# A nanobody against a 2Fe-2S ferredoxin

A phenylalanine on a helix rich in acidic residues marks this site on a 2Fe-2S ferredoxin from Alphaproteobacteria. All structures and binding effects here were computed, not measured.

Target: MFQLIFILPDGTETLLSVHPGTNVMDVAISNDIEGISANCRGNCACSTCHVYVEPEWLERVGVASGMEEDILDFAPDAKPESRLCCQLVMSKPLDGLRLRIPDWQRWN

Starting nanobody: QVQLQESGGGLVQAGGSLRLSCTASGRTSGISAMGWFRQAPGKEREFVATVRWSDGSTDYADSVKGRFTISRDNAKNTVYLQMNSLKPEDTAVYYCAASVIIDYVRRTKEVYWGQGTQVTVSS

A model of the two together, with the target as the first chain:
């Protein structure tokens, strides 16, 4: 089991235990994380799974490229540390990963 | 600063074609990319296609590859989406988007959206 932390816009942290190889978007959906939508299907077709990678994790996670970068070009307030969480898979180097949820992804 | 105007939506039977247009006006000198997104009822807005302004390169969502083609006319600040072999699942509001560089030192971008145009594909 690896640990994954979501940081909500109000600063609240949600710590989750996840199995190796689990898609980060699937974790967020299964745990009702505010601001992440269930409609993304793993081909980078969805802009509602936008997260910021915390600074200490950037090197291990890497930056967006290809179609993910194209979609992030149109995401509000996209930053160099932006990723689409549907493109992140939990692995041993990412045990303890910290991701911040953008404000505008709330369903309300 | 930038206004986007879509046109070309409508009702079409499955297997048919439509061509969407989107024209950018206002302070358009910083446009770095334009593209199309769509939102079906009860679903989140999803990426459809993009074209980069620097080199004209294009990219598409897998669900539309081979059926949709994005193109641009730089002189008119206009992008087009040619939609062929339409399916009922292509029914959505289609939104034009433009990414505009507003600070070249900080590489800050703003994103502008059109009002959307309805595409309805009947079976």
């Amino acid at each position: 089991m690896f640990q994954l932390i979501f940081i909500l816009p109000d600063g609240t942290e949600t710590l989750l235990s996840v199995h190796p190889g689990t898609n980060v978007m699937d974790v967020a959906i299964s745990n009702d994380i505010e601001g992440i939508s269930a409609n993304c299907r793993g081909n980078c077709a969805c802009s509602t799974c936008h997260v910021y990678v915390e600074p200490e994790w950037l090197e291990r996670v890497g930056v967006a490229s290809g179609m993910e970068e194209d979609i992030l070009d149109f995401a509000p307030d996209a930053k160099p540390e932006s990723r689409l969480c549907c493109q992140l898979v939990m692995s041993k180097p990412l045990d303890g990963l910290r991701l911040r949820i953008p404000d505008w992804q709330r369903w309300n | 600063q930038v206004q986007l105007q879509e046109s070309g939506g409508g009702l079409v039977q499955a297997g048919g074609s439509l061509r969407l247009s989107c024209t950018a006006s206002g302070r358009t000198s910083g446009i770095s990319a334009m593209g199309w997104f769509r939102q079906a009822p009860g679903k989140e807005r999803e990426f459809v296609a993009t074209v980069r302004w620097s080199d004209g390169s294009t990219d598409y969502a897998d669900s539309v590859k081979g059926r949709f083609t994005i193109s641009r006319d730089n002189a008119k600040n206009t992008v087009y989406l040619q939609m062929n072999s339409l399916k009922p699942e292509d029914t959505a509001v289609y939104y034009c988007a433009a990414s505009v560089i507003i600070d070249y030192v900080r590489r800050t971008k703003e994103v502008y959206w059109g009002q959307g145009t309805q595409v309805t594909v009947s079976s």

Numbering is sequential along each chain, not by an antibody scheme. Swaps are always in the binder, and "the reference" means the best design so far.

Initially, binder Ala33, Phe37, Thr50, Ala97, Ser99 and Val111 surrounded that phenylalanine, target Phe74. Binder Arg52 formed salt bridges with target Asp70 and Asp73, and Lys109 with the latter.

## The acidic helix and the loop beyond it

Under Asp59Gly and Lys109Ser, interaction with the target was predicted to be favoured. Removing the CDR2 aspartate probably relieved repulsion from target Asp70. In CDR3, Ser109 traded the lysine's salt bridge for hydrogen bonds with target Asp77. The pose also shifted, so neither swap gets sole credit. This became the reference.

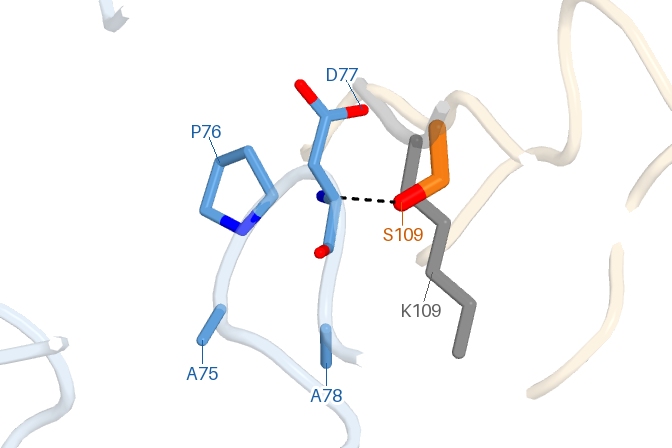
Lys109Ser near target Pro76 and Asp77, with the old binder laid onto the new pose (old side chain gray, new orange, target blue). Dashes in these pictures mark polar contacts in a single prediction; the discussion ignores those that don't recur across predictions.

Ala33Gly, Ser109Tyr and Val111Ser yielded a binder expected to grip far less firmly. No reliable pose emerged. Trimming Ala33 and Val111 plausibly stripped nonpolar cover from target Phe74, while tyrosine may have disturbed the bonding to target Asp77.

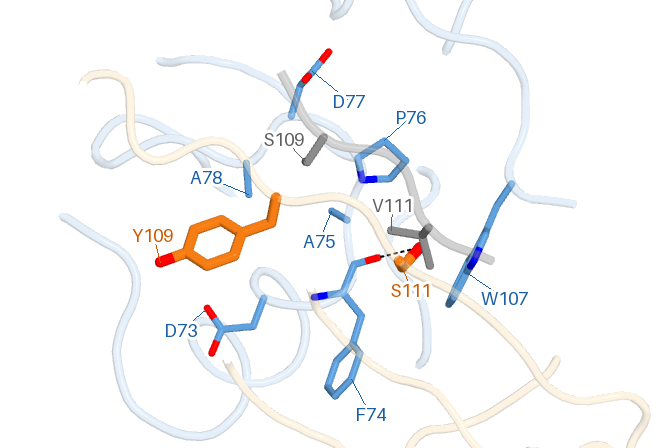
Ser109Tyr and Val111Ser beside target Phe74, Pro76 and Asp77.

The Ser29Phe, Arg107Tyr, Thr108Ile variant showed improved predicted binding. Arg107 had only grazed the target's loop, whereas Tyr107 lay against target Lys79 and Pro80, whose aliphatic carbons suit a ring. That is the likeliest explanation, since position 29 made no lasting contact and 108 remained marginal. All three swaps were carried forward.

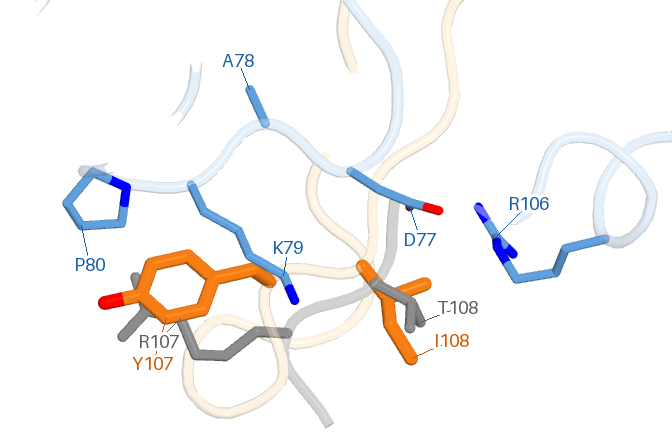
Arg107Tyr and Thr108Ile near target Asp77, Lys79 and Pro80.

The binder with Arg52Lys, Ser99Arg and Tyr107Arg badly underperformed the reference in the model. Lys52 kept the salt bridge to target Asp73 but not Asp70, and Arg99 leaned on Asp73 instead of Phe74. Binder position 107 lost its packing, and Ser109 its bonds to target Asp77. Extra positive charge apparently could not replace fit.

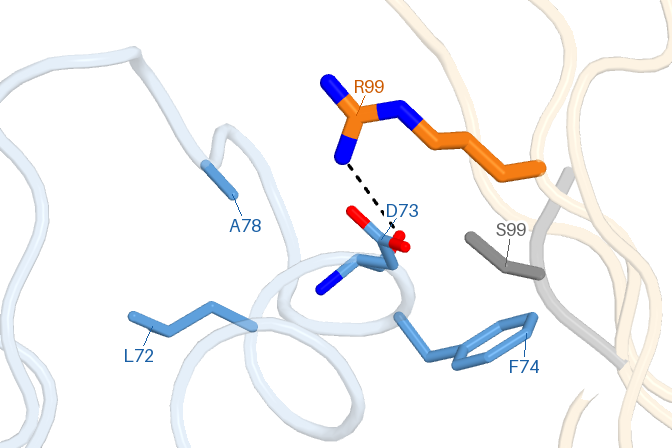
Ser99Arg beside target Asp73 and Phe74.

## CDR3 and its nonpolar contacts

With Tyr107Phe and Val111Trp, the modelled interaction was strongly disfavoured. The complex could not be placed with confidence. Phenylalanine keeps the ring at 107, so suspicion falls more on tryptophan crowding target Phe74 and Pro76, where valine had fitted.

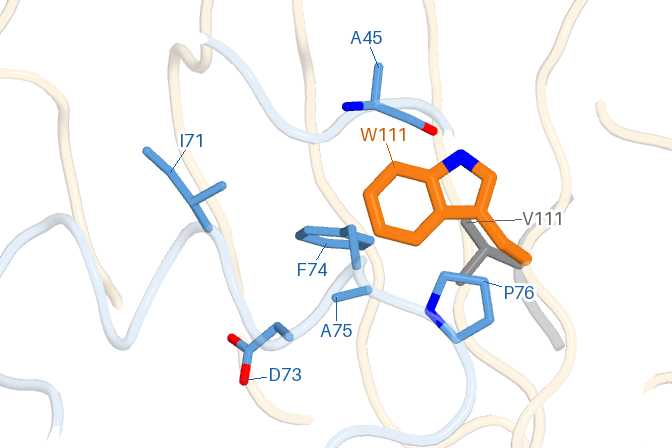
Val111Trp laid onto the earlier pose, near target Phe74 and Pro76.

Ile102Leu and Glu110Pro gave a firmer predicted grip. Neither old residue had made steady contact. Now Pro110 and Ile108 packed against target Trp107, and Leu102 brushed it. Binder Ser109 gained a backbone-to-backbone hydrogen bond with target Asp77, though Ser99 stopped packing on target Phe74. Proline suits an indole face and may also have stiffened CDR3. This became the reference.

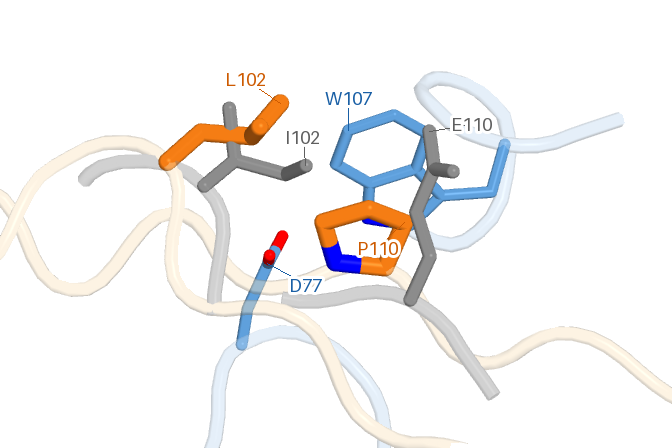
Glu110Pro and Ile102Leu with target Asp77 and Trp107.

The Gly59Ala, Ala97Leu variant showed sharply reduced computed binding. Position 59 lost its faint contact with target Asp70. Leu97 still met target Phe74, but the pose moved and binder Glu44 left target Asn39 and Cys40. The larger leucine may have levered the partners apart.

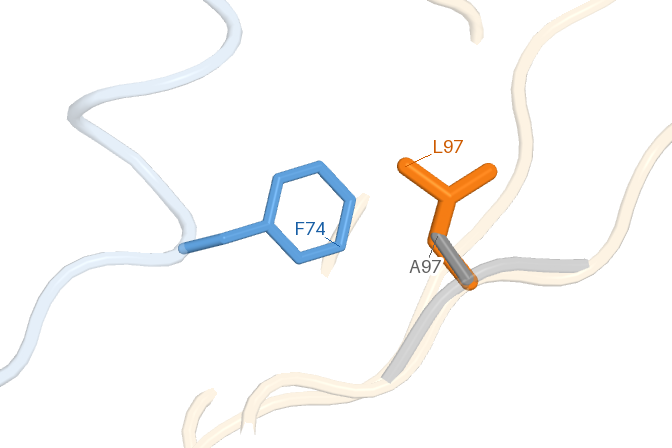
Ala97Leu beside target Phe74, with the old binder laid onto the new pose.

The binder with Ile108Arg and Ser109Leu was predicted to fall far behind the reference. Both Arg108 and Pro110 lost touch with target Trp107. Leu109 kept its main-chain bonds to target Asp77, but had no hydroxyl to bond with that residue's backbone. Grease and polarity seem to have been needed the other way round.

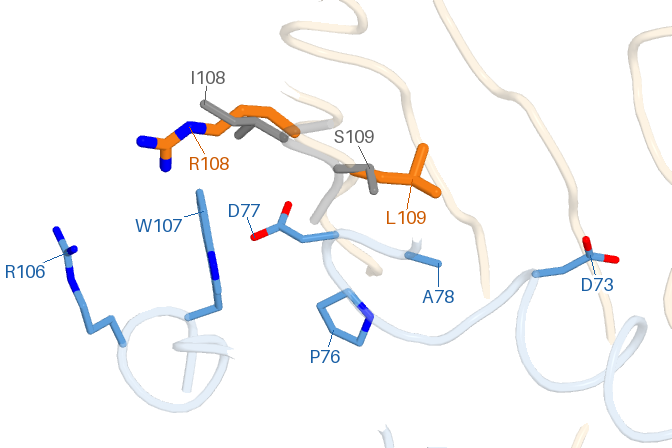
Ser109Leu and Ile108Arg near target Asp77 and Trp107.

## CDR1 and the rim of the pocket

Under Ala33Phe and Ser109His, interaction was predicted to be heavily disfavoured. Rings replaced small residues facing target Asp73 and Phe74 (position 33) and Asp77 (position 109). Without a trustworthy pose, the blame cannot be divided.

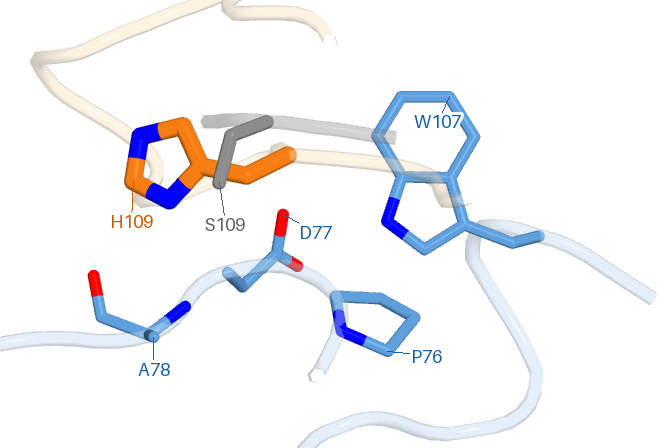
Ser109His laid onto the earlier pose, near target Pro76 and Asp77.

Ala33Pro, Met34Ile and Gly35Tyr produced a much looser expected grip. The model found no convincing arrangement. Met34 and Gly35 had only skimmed target Phe74; tyrosine may have intruded on its space, or proline distorted the binder's strand.

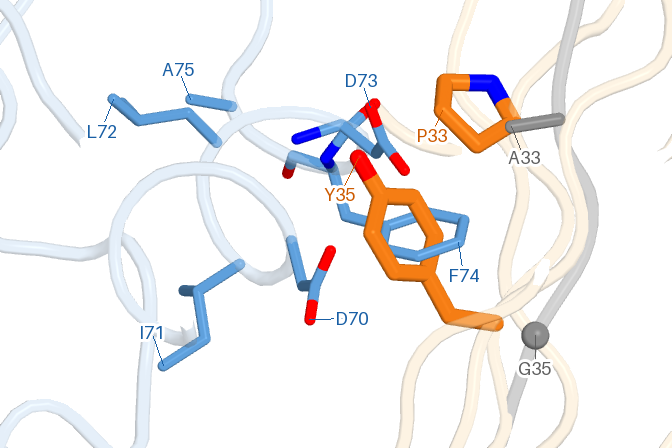
Gly35Tyr and Ala33Pro laid onto the earlier pose, near target Asp73 and Phe74.

The Ser99Asp, Tyr107Asn variant showed greatly reduced predicted binding. Its pose was uncertain. Ser99 had hydrogen-bonded to the backbone of target Asp73, a job for which a carboxylate beside an acidic helix seems ill suited. Asparagine also removed the ring from target Lys79 and Pro80.

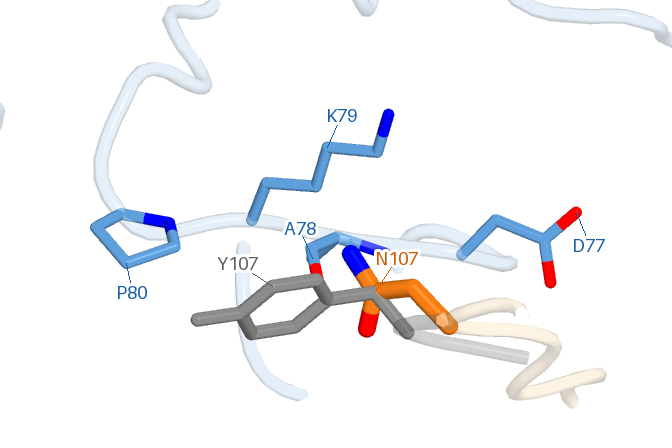
Tyr107Asn laid onto the earlier pose, near target Lys79 and Pro80.

The binder with Ala33Trp and Arg106Met trailed the reference widely in the calculations. No dependable pose was found. Binder Arg106 had hardly reached target Lys79, making disruption of Ala33's packing on target Asp73 and Phe74 the likelier cause.

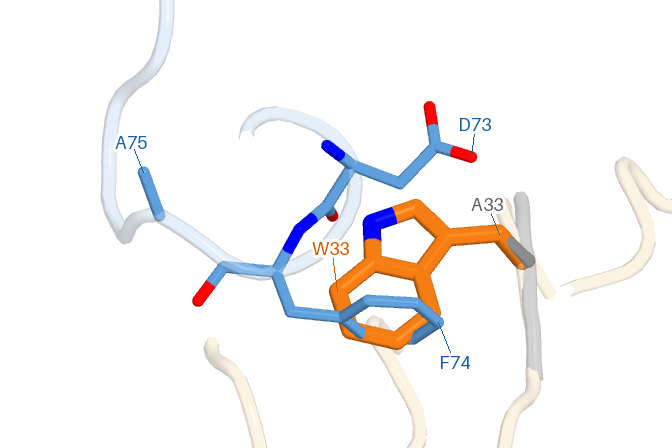
Ala33Trp laid onto the earlier pose, beside target Asp73 and Phe74.

## CDR2 and the surrounding contacts

With Thr50Phe, Arg52Glu and Gly59Asn, the computed interaction was strongly disfavoured. The binder had no credible placement. Thr50 had packed on target Asp70 and Phe74 and hydrogen-bonded to Asp73, a bond phenylalanine cannot make. Glu52 presumably turned salt bridges into repulsion, and Asn59 added bulk near target Asp70.

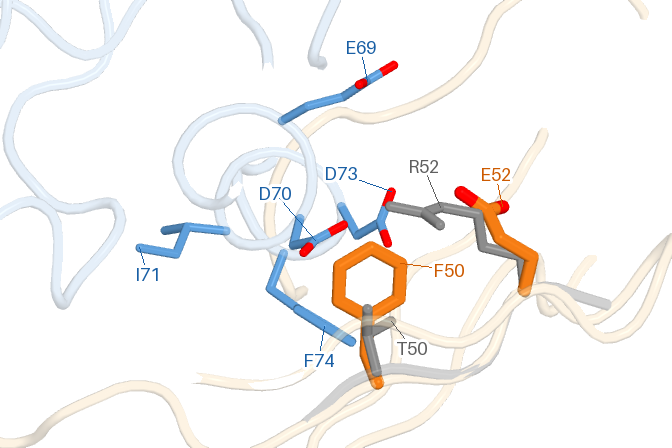
Thr50Phe and Arg52Glu laid onto the earlier pose, near target Asp70, Asp73 and Phe74.

Thr50Gln and Pro110Trp yielded a far weaker predicted hold. The pose was unresolved. Glutamine may be too long for threonine's place against the helix, while tryptophan replaced the compact ring that had rested on target Trp107.

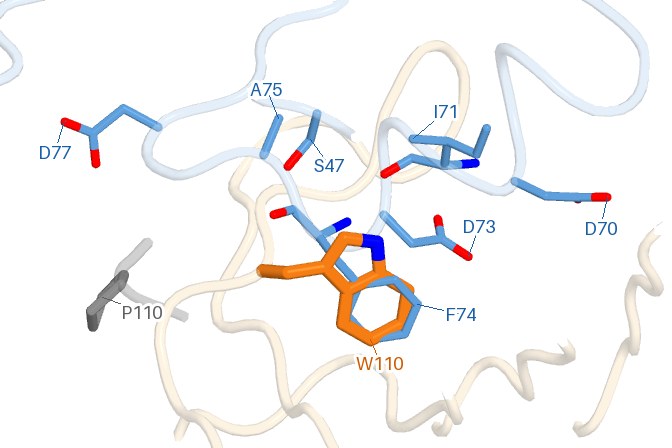
Pro110Trp laid onto the earlier pose, with target Asp73, Phe74 and Asp77.

The Gly35Thr, Ser109Lys variant showed much poorer modelled binding. No firm pose emerged. Lysine gave up serine's hydroxyl at target Asp77, but the starting binder had docked with Lys109, so added bulk at 35, beside target Phe74, may have contributed.

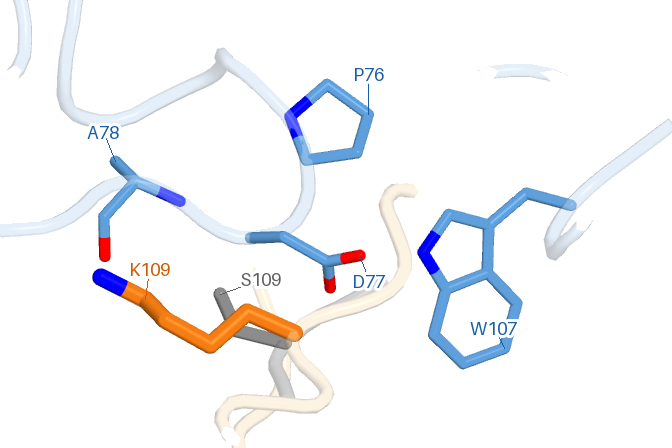
Ser109Lys laid onto the earlier pose, near target Pro76 and Asp77.

The binder with Ala33Leu, Ala97Pro and Tyr107Trp was expected to underperform the reference severely. Leu33 and Pro97 still touched target Phe74, but the pose shifted, with Leu33 meeting target Asp70 instead of Asp73. Binder Thr50 lost its hydrogen bond, and the new tryptophan made no steady contact. Touching target Phe74 was apparently not enough.

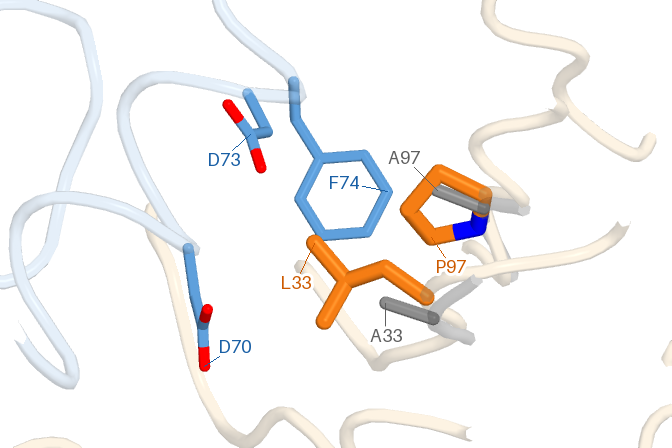
Ala33Leu and Ala97Pro near target Asp70, Asp73 and Phe74, with the old binder laid onto the new pose.

Under Arg52Trp and Gly59Ala, interaction was predicted to be greatly disfavoured. There was no reliable pose to inspect. Tryptophan cannot form arginine's salt bridges with target Asp70 and Asp73, probably a bigger change than the methyl added at 59.

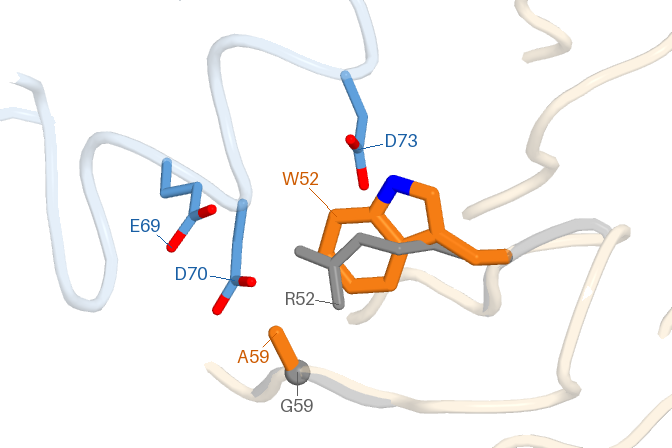
Arg52Trp and Gly59Ala laid onto the earlier pose, near target Asp70 and Asp73.

Ala33Tyr and Tyr107Asp gave a less firm predicted grip. Tyr33 still packed on target Asp73 and Phe74, so a ring could fit there. However, binder Thr50 lost its hydrogen bond and Arg52 its bridge to target Asp70. Binder Asp107 touched target Lys79 without a salt bridge and missed Pro80.

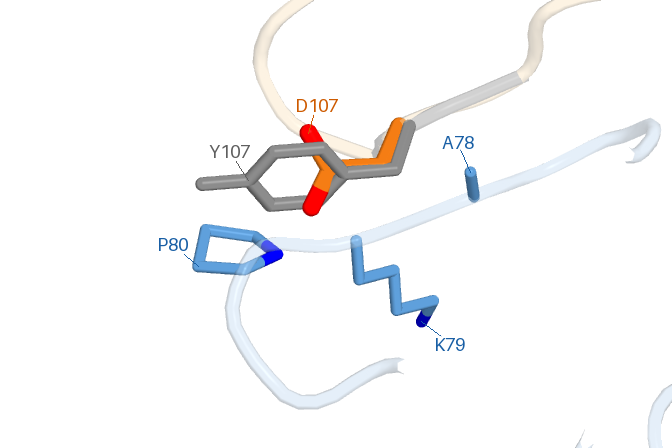
Tyr107Asp beside target Lys79 and Pro80.

## What the target wants

The best design carried Ser29Phe, Asp59Gly, Ile102Leu, Arg107Tyr, Thr108Ile, Lys109Ser and Glu110Pro. Its modelled interface was confident, and its predicted binding far better than at the start.

Final nanobody: QVQLQESGGGLVQAGGSLRLSCTASGRTFGISAMGWFRQAPGKEREFVATVRWSDGSTGYADSVKGRFTISRDNAKNTVYLQMNSLKPEDTAVYYCAASVILDYVRYISPVYWGQGTQVTVSS

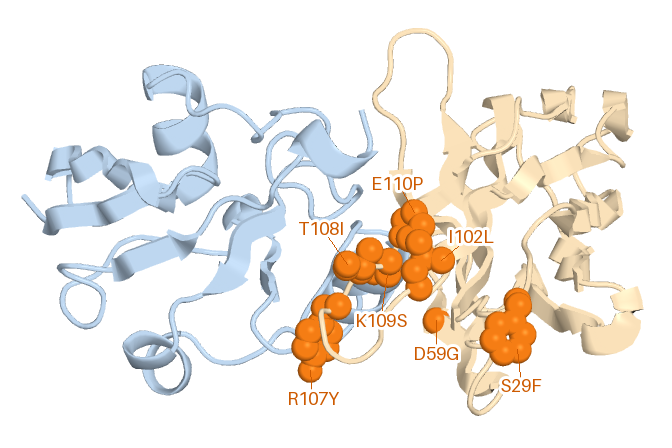
The whole final complex, with the target pale blue, the binder pale orange and changed side chains as orange spheres.

Swaps were always grouped, so single-position preferences are inferences. Around target Phe74, the predictions favour compact binder residues (Ala33, Gly35, Thr50, Ala97, Val111) alongside Phe37. For the helix's aspartates, they favour Arg52, hydroxyls at 50 and 99, and glycine over an acid at 59. Binder Glu44 and Phe47 supplied framework contacts and were never varied.

In CDR3, they favour Tyr107 against target Lys79 and Pro80, Ser109 hydrogen-bonding to target Asp77, and nonpolar Ile108 and Pro110 against target Trp107. They argue against extra bulk around target Phe74, acids facing the helix, and trading fitted CDR3 contacts for charge alone.